# Shaping a minibinder against a Burkholderia HEPN domain protein

Our target was a HEPN domain-containing protein from the Burkholderia cepacia complex, and we began with a 70-residue minibinder that laid two helices against a largely helical patch of it.

Target sequence: MISVSLEFAVNLATQRVLTLISAYEVEYRHFSPRFHVVSMAGGFMAIRDAGRGKKWSKRIEFVDQIFSENKCVVSAAVFSDELQNVWVKTISELFDCLGIDAPPLPDMAYAGHIDAIVDKRNAVAHGRKSASEVAAGSRSPVLKRNWEIVSETIEHIFNTLTDYLDSYQFIAAPARATYEAKQV

Starting binder: MGMDDLMRFFRIYKVWIELFIEAKEKVEENPTEETKEEYRRVVEEFKEEMKKELEKLNREDEELIKRFRR

The two are predicted to dock like this:
């Protein structure tokens, strides 16, 4: 239960954030530079998958889209593969892609604990241990401490993502007023 | 703002996790058929309640998407 809580929370929160951003129908040219990591996910794939004769045209389309007045429908699934395992580094990378400067944890001293919890979760998920074997090894004082760390981390991530949305960090500063008037 | 539904979901989740830990502690302190049955009941109710709340959250997401798509 506790060992999957962080992964569950981060995935739901990330999907909700991207869904809310998509609802703004932001013009590509108005996104913060960093958010193009997300908004141009399809463009990155198009370049990677392009046949020999199409590489240059896909690169040109990519650059043109960034500066375009086209409205972006953000896929809530952009991070799905990356969020299958939520290590401390995973949270850091998510924040980097969104352009969030905040630390991934409320206290960086938690990092070893978080990664140890994730490692136990992976042992169960990969069939190396049954859920019963892991539960039998985890007494209530250990579960209480793990939950304190996990719940504080979840709260930190939720507060960080809420502030990100509320301060329009996904929008370049000169364009924010346009989208503040739309407030979703 | 738009995160409120998710935050509410995790407040309910937190209550159930703490009830689960509490029930486990009672079994560890006094392993009887009664404490073990209460632990199993809390685990089953937690699963059922969170399934219900997740379905509710998913319906709220679907309604949000419908409002913003034409």
């Amino acid at each position: 239960m506790i060992s999957v809580s962080l992964e569950f929370a981060v995935n739901l929160a990330t999907q909700r954030v991207l869904t809310l951003i998509s609802a703004y129908e932001v013009e590509y040219r108005h996104f913060s530079p960093r958010f193009h990591v997300v908004s141009m996910a399809g463009g990155f794939m198009a370049i990677r998958d392009a046949g020999r004769g199409k590489k240059w045209s896909k690169r040109i389309e990519f650059v043109d889209q960034i500066f375009s007045e086209n409205k972006c429908v953000v896929s809530a699934a952009v991070f799905s593969d990356e969020l299958q395992n939520v290590w401390v580094k995973t949270i850091s990378e998510l924040f980097d892609c969104l352009g969030i400067d905040a630390p991934p944890l409320p206290d960086m001293a938690y990092a070893g604990h978080i990664d140890a919890i994730v490692d136990k979760r992976n042992a169960v998920a990969h069939g190396r241990k049954s859920a019963s074997e892991v539960a039998a090894g985890s007494r209530s004082p250990v579960l209480k401490r793990n939950w304190e760390i996990v719940s504080e981390t979840i709260e930190h991530i939720f507060n960080t993502l809420t502030d990100y949305l509320d301060s329009y960090q996904f929008i370049a500063a000169p364009a924010r007023a346009t989208y503040e008037a739309k407030q979703v | 703002m738009g995160m409120d539904d998710l935050m509410r979901f995790f407040r309910i989740y937190k209550v159930w996790i703490e009830l689960f830990i509490e029930a486990k502690e009672k079994v560890e302190e006094n392993p009887t058929e009664e404490t073990k049955e209460e632990y199993r009941r809390v685990v089953e109710e937690f699963k059922e309640e969170m399934k219900k709340e997740l379905e509710k959250l998913n319906r709220e997401d679907e309604e949000l998407i419908k409002r913003f798509r034409r």

The binder's first helix made most of the contacts, running from target Arg16 and Phe158, past Phe8 and Trp147, to Ser140. Its second helix touched target Met1, Arg16, Thr19, Leu20 and Ala23. Every structure and binding outcome here was predicted by computer, and none was measured. Each mutant carried several swaps in the binder and was compared with the current lead, the best design up to that point.

## The hydrophobic face and target Arg16

The first mutant, with phenylalanine in place of both Leu6 and Leu57, was predicted to weaken binding. Phe6 kept the leucine's partners, target Leu12, Ala13 and Phe158, while Phe57 settled against target Leu12 and Arg16. Elsewhere, binder Asp5 lost its salt bridge to Arg16 and binder Phe10 changed partners, so the extra bulk may have disturbed its neighbors.

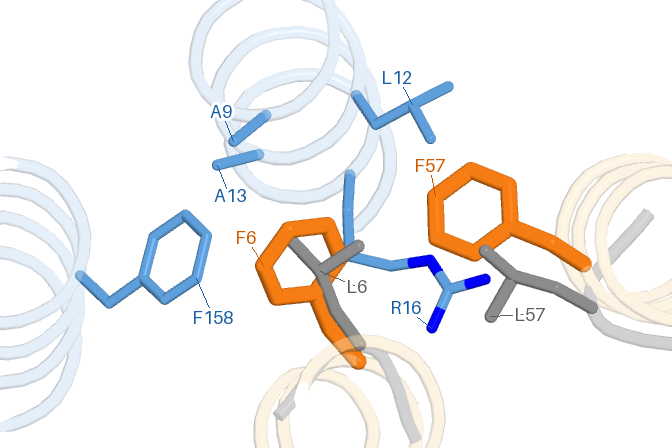
Phenylalanine in place of Leu6 and Leu57 near target Leu12, Arg16 and Phe158, with old side chains gray, new ones orange and target residues blue. In every panel, a dashed line is a polar contact in that particular model; the text goes by what most predictions agree on, which may be fewer bonds.

With glycine in place of Ile21 and threonine in place of Arg69, predicted affinity decreased sharply. Ile21 had nestled among target Ile2, Leu143, Lys144 and Trp147, and glycine held none of them. Position 69 was peripheral either way, making the emptied patch the likelier cause. Glycine also tends to loosen helices.

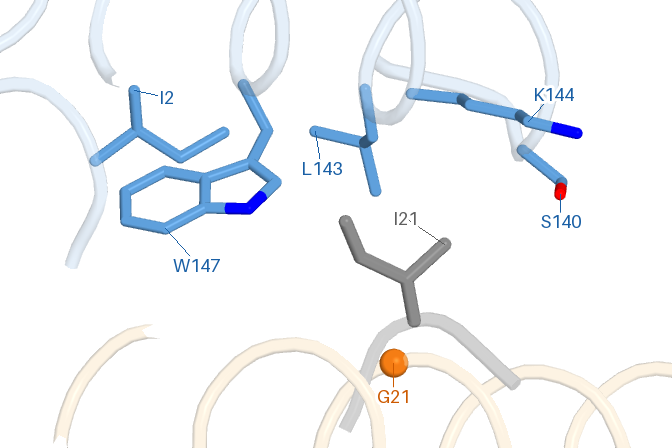
Glycine in place of Ile21, with target Ile2, Leu143, Lys144 and Trp147.

Leucine in place of Phe10, with valine in place of Ile21, made predicted binding much weaker. The ring had reached target Phe8, Ala9, Leu12 and Phe158, whereas leucine met only Ile154. Valine merely grazed target Ser140. Both swaps stayed hydrophobic, which suggests that size mattered too.

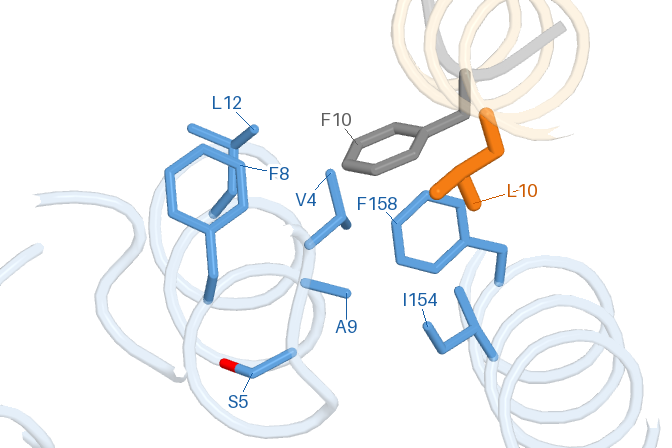
Leucine in place of Phe10, with target Phe8, Leu12, Ile154 and Phe158.

Next came tyrosine in place of Met3 and glutamate in place of Leu57, and the modelled interface deteriorated badly. Tyr3 kept target Arg16, Val17 and Thr162, trading Leu165 for Phe158. Glu57 gained a salt bridge to target Arg16, while binder Glu18 lost its hydrogen bond to target Trp147. These contacts did not explain so large a drop.

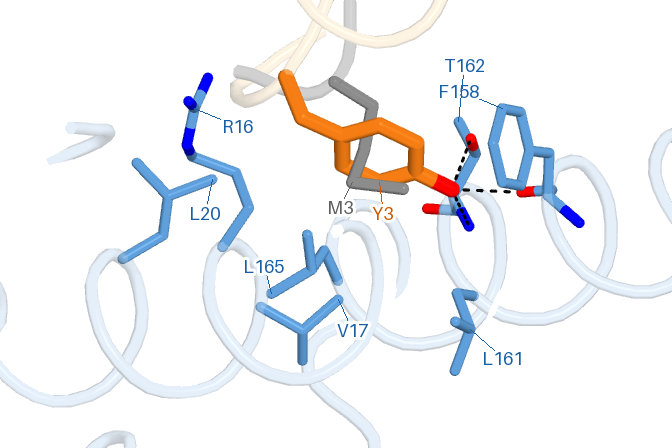
Tyrosine in place of Met3, with target Arg16, Val17, Phe158 and Leu165.

Aspartate in place of Gly2, with leucine in place of Asp61, was predicted to strengthen binding. Asp2 preserved a backbone hydrogen bond with target Arg16 and added contact with Leu20. Leu61 gave up the salt bridge to Arg16 and lay against target Thr19 and Leu20, while binder Lys14 paired with target Glu155. Covering nonpolar surface may have been worth more than the old charge pair, though neither swap was tested alone. This mutant became the current lead, and both swaps were carried forward.

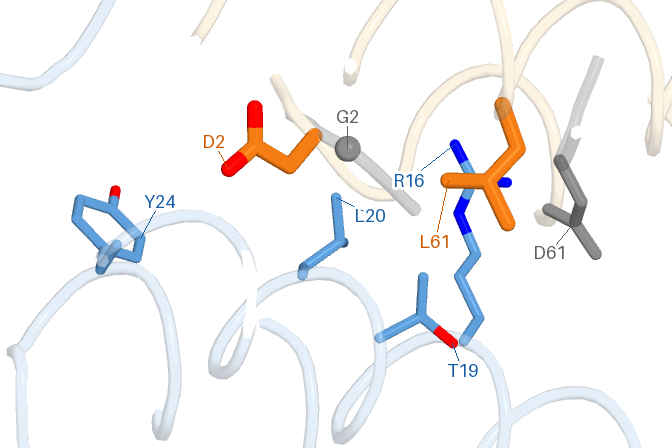
Aspartate in place of Gly2 and leucine in place of Asp61, with target Arg16, Thr19 and Leu20.

## Around target Phe8 and Trp147

Leucine in place of Phe46, methionine in place of Leu54 and threonine in place of Leu57 were together predicted to destabilize the complex severely. Position 46 let go of target Met1, and position 57 left target Leu12. Met54 added target Phe8, apparently too little compensation for the lost hydrophobic cover.

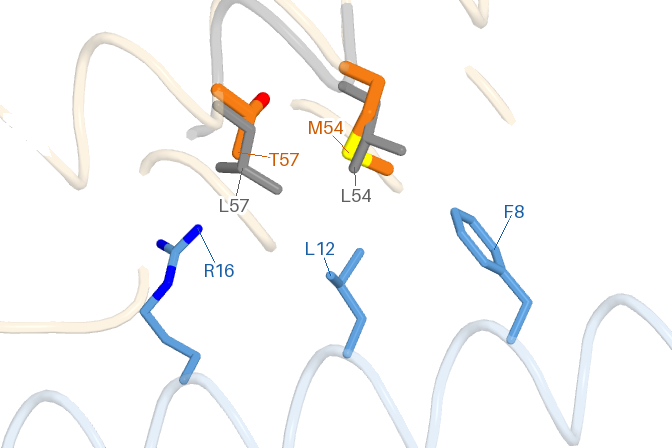
Methionine in place of Leu54 and threonine in place of Leu57, with target Phe8, Leu12 and Arg16.

Predicted affinity decreased steeply with valine in place of Tyr13 and tyrosine in place of Phe20. Tyr13 had hydrogen-bonded to target Ser5 and rested against Phe8 and Trp147. Valine, short and lacking a hydroxyl, made no lasting contact, a plausible source of the drop. Meanwhile, position 20 moved from target Met1 to Leu143.

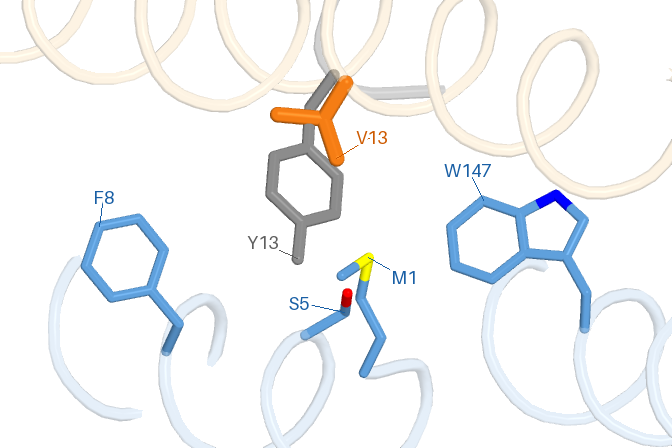
Valine in place of Tyr13, with target Ser5, Phe8 and Trp147.

Another mutant had tyrosine in place of Met1, aspartate in place of Tyr13 and glutamine in place of Ile17. Its predicted binding was far weaker. Position 1 remained marginal, but the pose shifted: Asp13 hydrogen-bonded to target Ser3 and the Val4 backbone, and Gln17 to Ser3 and Ser151. Those bonds seemed a poor exchange for Tyr13's aromatic contacts and Ile17's hold on target Met1 and Ile2.

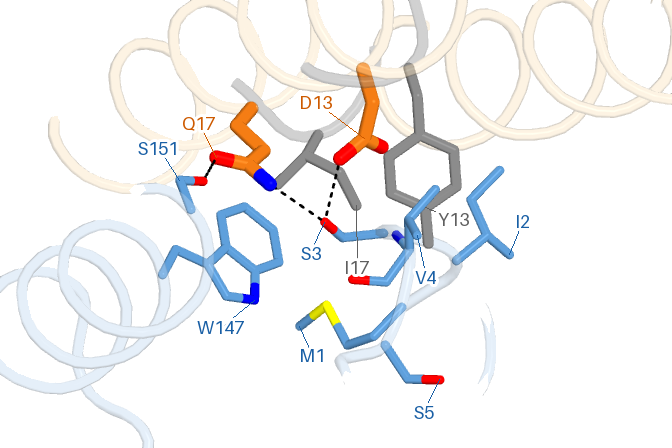
Aspartate in place of Tyr13 and glutamine in place of Ile17, with target Ser3, Val4, Trp147 and Ser151.

The modelled interface deteriorated markedly with valine in place of Phe10, serine in place of Glu28 and tyrosine in place of Leu57. Val10 left target Ile154 and Phe158 for Trp147, and Ser28 lost the glutamate's hydrogen bonds to target Ser140. Tyr57 gained one to target Arg16, but probably could not offset those shortened side chains.

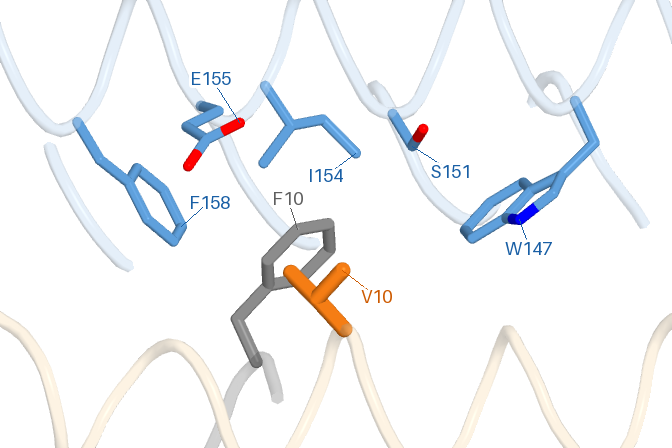
Valine in place of Phe10, with target Trp147, Ile154 and Phe158.

Proline in place of Tyr13, tryptophan in place of Leu57 and lysine in place of Arg69 were predicted to weaken binding greatly. The binder could not be placed reliably, so its new contacts were unknown. Proline would remove the ring that met target Phe8 and Trp147, and might kink the helix.

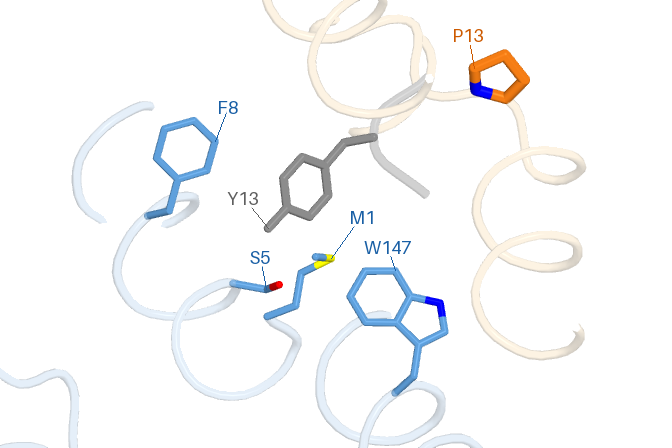
Proline in place of Tyr13, laid onto the earlier design's pose, with target Ser5, Phe8 and Trp147.

With threonine in place of Phe10, glutamine in place of Ile21 and tyrosine in place of Leu57, predicted binding was much weaker. Again, no dependable arrangement emerged. Polar groups presumably suited neither Phe10's site beside target Ile154 and Phe158 nor Ile21's beside Leu143 and Trp147.

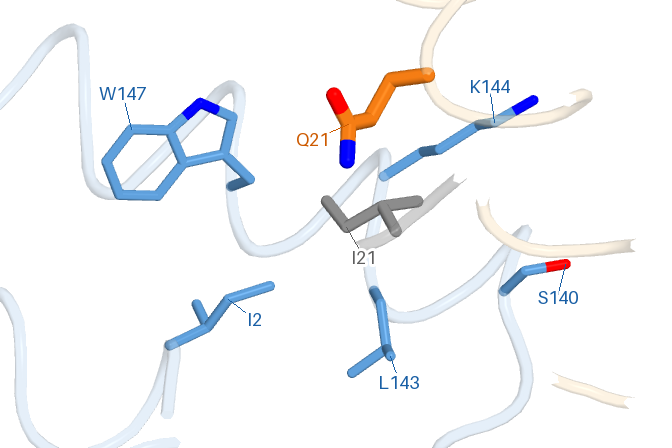
Glutamine in place of Ile21, laid onto the earlier design's pose, with target Leu143, Lys144 and Trp147.

## Along the first helix and beside target Ala23

Leucine in place of Phe9, glycine in place of Glu18 and leucine in place of Phe68 brought a large decrease in predicted affinity. Leu9 kept target Phe8 but lost Leu12, and Leu68 kept target Ala23 and Tyr24 but lost Val184. Glu18 had only brushed target Trp147, so any cost of the glycine may have come through a less stable helix.

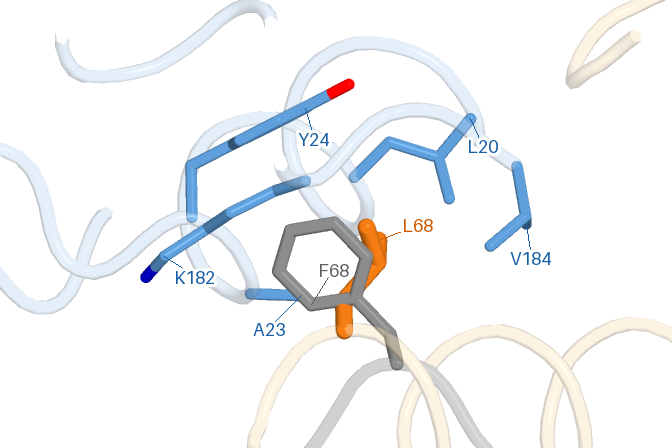
Leucine in place of Phe68, with target Ala23, Tyr24 and Val184.

Leucine in place of Ile17, with histidine in place of Phe68, was predicted to destabilize the complex substantially. Leu17 retained target Met1 and Trp147 but not Ile2, and His68 stayed on target Ala23 and Tyr24 without Val184. Binder Tyr13 also slipped off target Phe8, and binder Ile21 off Ile2 and Leu143, hinting at a poorer fit along the first helix.

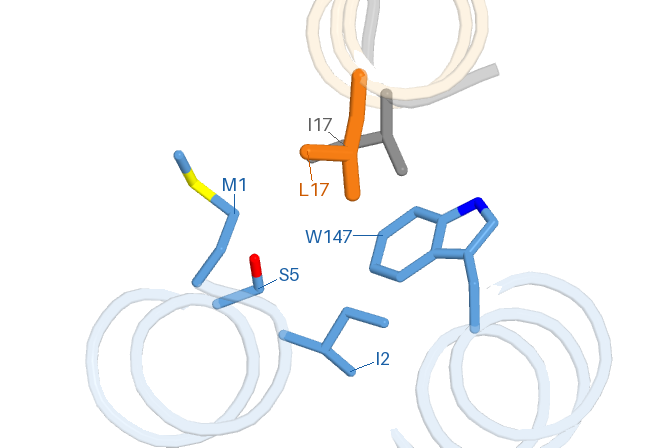
Leucine in place of Ile17, with target Met1, Ile2 and Trp147.

With histidine in place of both Tyr13 and Ile21, and tyrosine in place of Ile65, the modelled interface deteriorated considerably. The binder shifted, and His13 left target Ser5 and Phe8 for Ser3 and Val4. His21 lost target Ile2 and Trp147, while position 65 stayed on target Thr19. A smaller, more polar ring seemed unable to do either Tyr13's job or Ile21's.

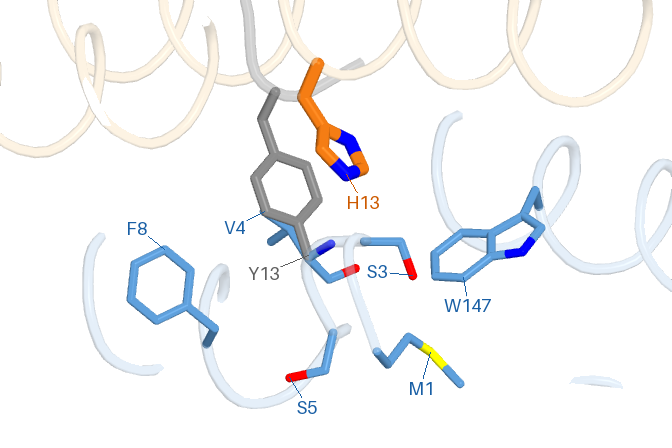
Histidine in place of Tyr13, with target Ser3, Val4, Ser5, Phe8 and Trp147.

Predicted binding was far weaker with phenylalanine in place of Met3, histidine in place of Leu6 and lysine in place of Glu28. No trustworthy pose was found. Rigid rings may have fitted poorly near target Val17 and Leu12, and lysine could not accept hydrogen bonds from target Ser140 as glutamate could.

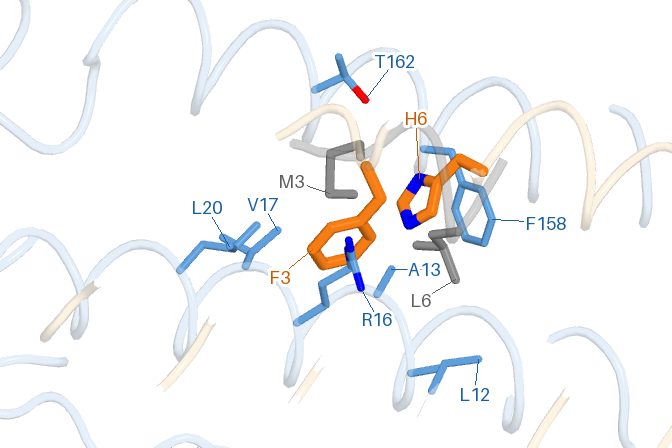
Phenylalanine in place of Met3 and histidine in place of Leu6, laid onto the earlier design's pose, with target Leu12, Val17 and Phe158.

With serine in place of Met1 and isoleucine in place of both Phe20 and Phe68, predicted affinity increased. Position 1 remained marginal, Ile20 lost target Met1, and Ile68 kept target Ala23 and Tyr24 without Val184. Binder Leu61 gained target Arg16 and binder Arg69 gained Ala23, but binder Asp5 lost its salt bridge, and Ile17 and Ile21 both left target Ile2. The contacts offered no clear explanation, though they suggested that losing target Val184 or Ile2 had not by itself sunk earlier mutants. All three swaps were kept.

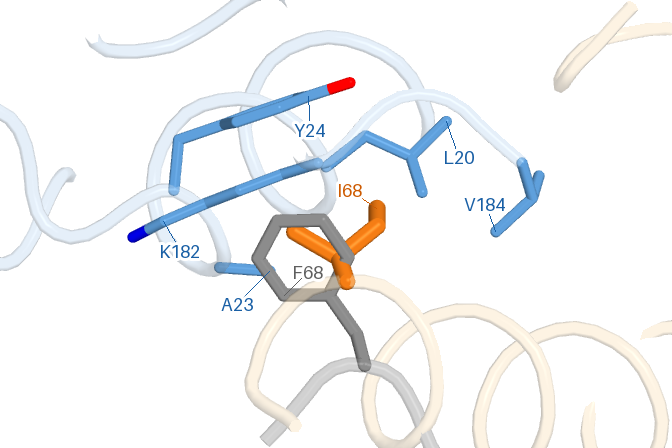
Isoleucine in place of Phe68, with target Ala23, Tyr24 and Val184.

## The assembled interface

That mutant, carrying Ser1, Asp2, Ile20, Leu61 and Ile68, was the best overall. Its interface was modelled with confidence, and its predicted binding was far stronger than the starting design's.

Final binder: SDMDDLMRFFRIYKVWIELIIEAKEKVEENPTEETKEEYRRVVEEFKEEMKKELEKLNRELEELIKRIRR

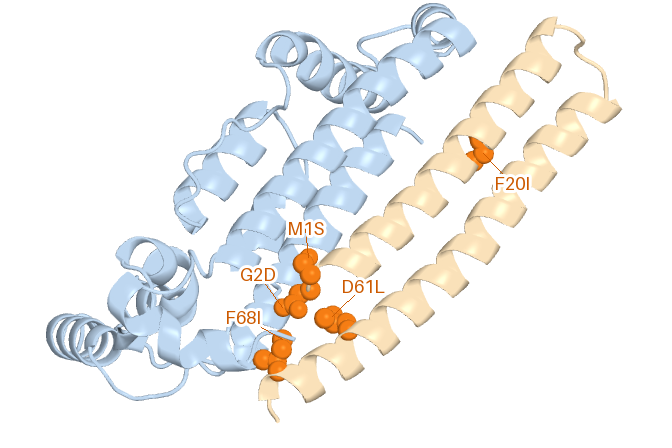
The final complex, with the target pale blue, the binder pale orange and side chains that differ from the start as orange spheres.

## What this target wants

The predictions favored a well-fitted hydrophobic stripe on the binder's first helix, though with swaps always combined, each position's role remains an inference. Flexible Met3 and aliphatic Leu6 covered the area around target Val17 and Leu12. Phe9 met target Phe8 and Leu12, and Phe10 spread across target Trp147, Ile154 and Phe158. Tyr13 offered a ring to target Phe8 and Trp147 and a hydrogen bond to Ser5, while branched Ile17 and Ile21 flanked Trp147.

Around that stripe, the favored designs kept binder Lys14 paired with target Glu155, Glu25 with target Lys144, and Glu28 with target Ser140. On the second helix, they had leucines at 54 and 57 against target Leu12, leucine at 61 over target Thr19 and Leu20, and isoleucine at 68 beside target Ala23. Binder positions 20 and 68 did not need aromatic rings.

The predictions argued against smaller or more polar side chains at binder positions 10, 13 and 21, rings at 3, 6 and 57, and glycine or proline within the first helix. New hydrogen bonds and salt bridges did not rescue mutants that disturbed the hydrophobic fit.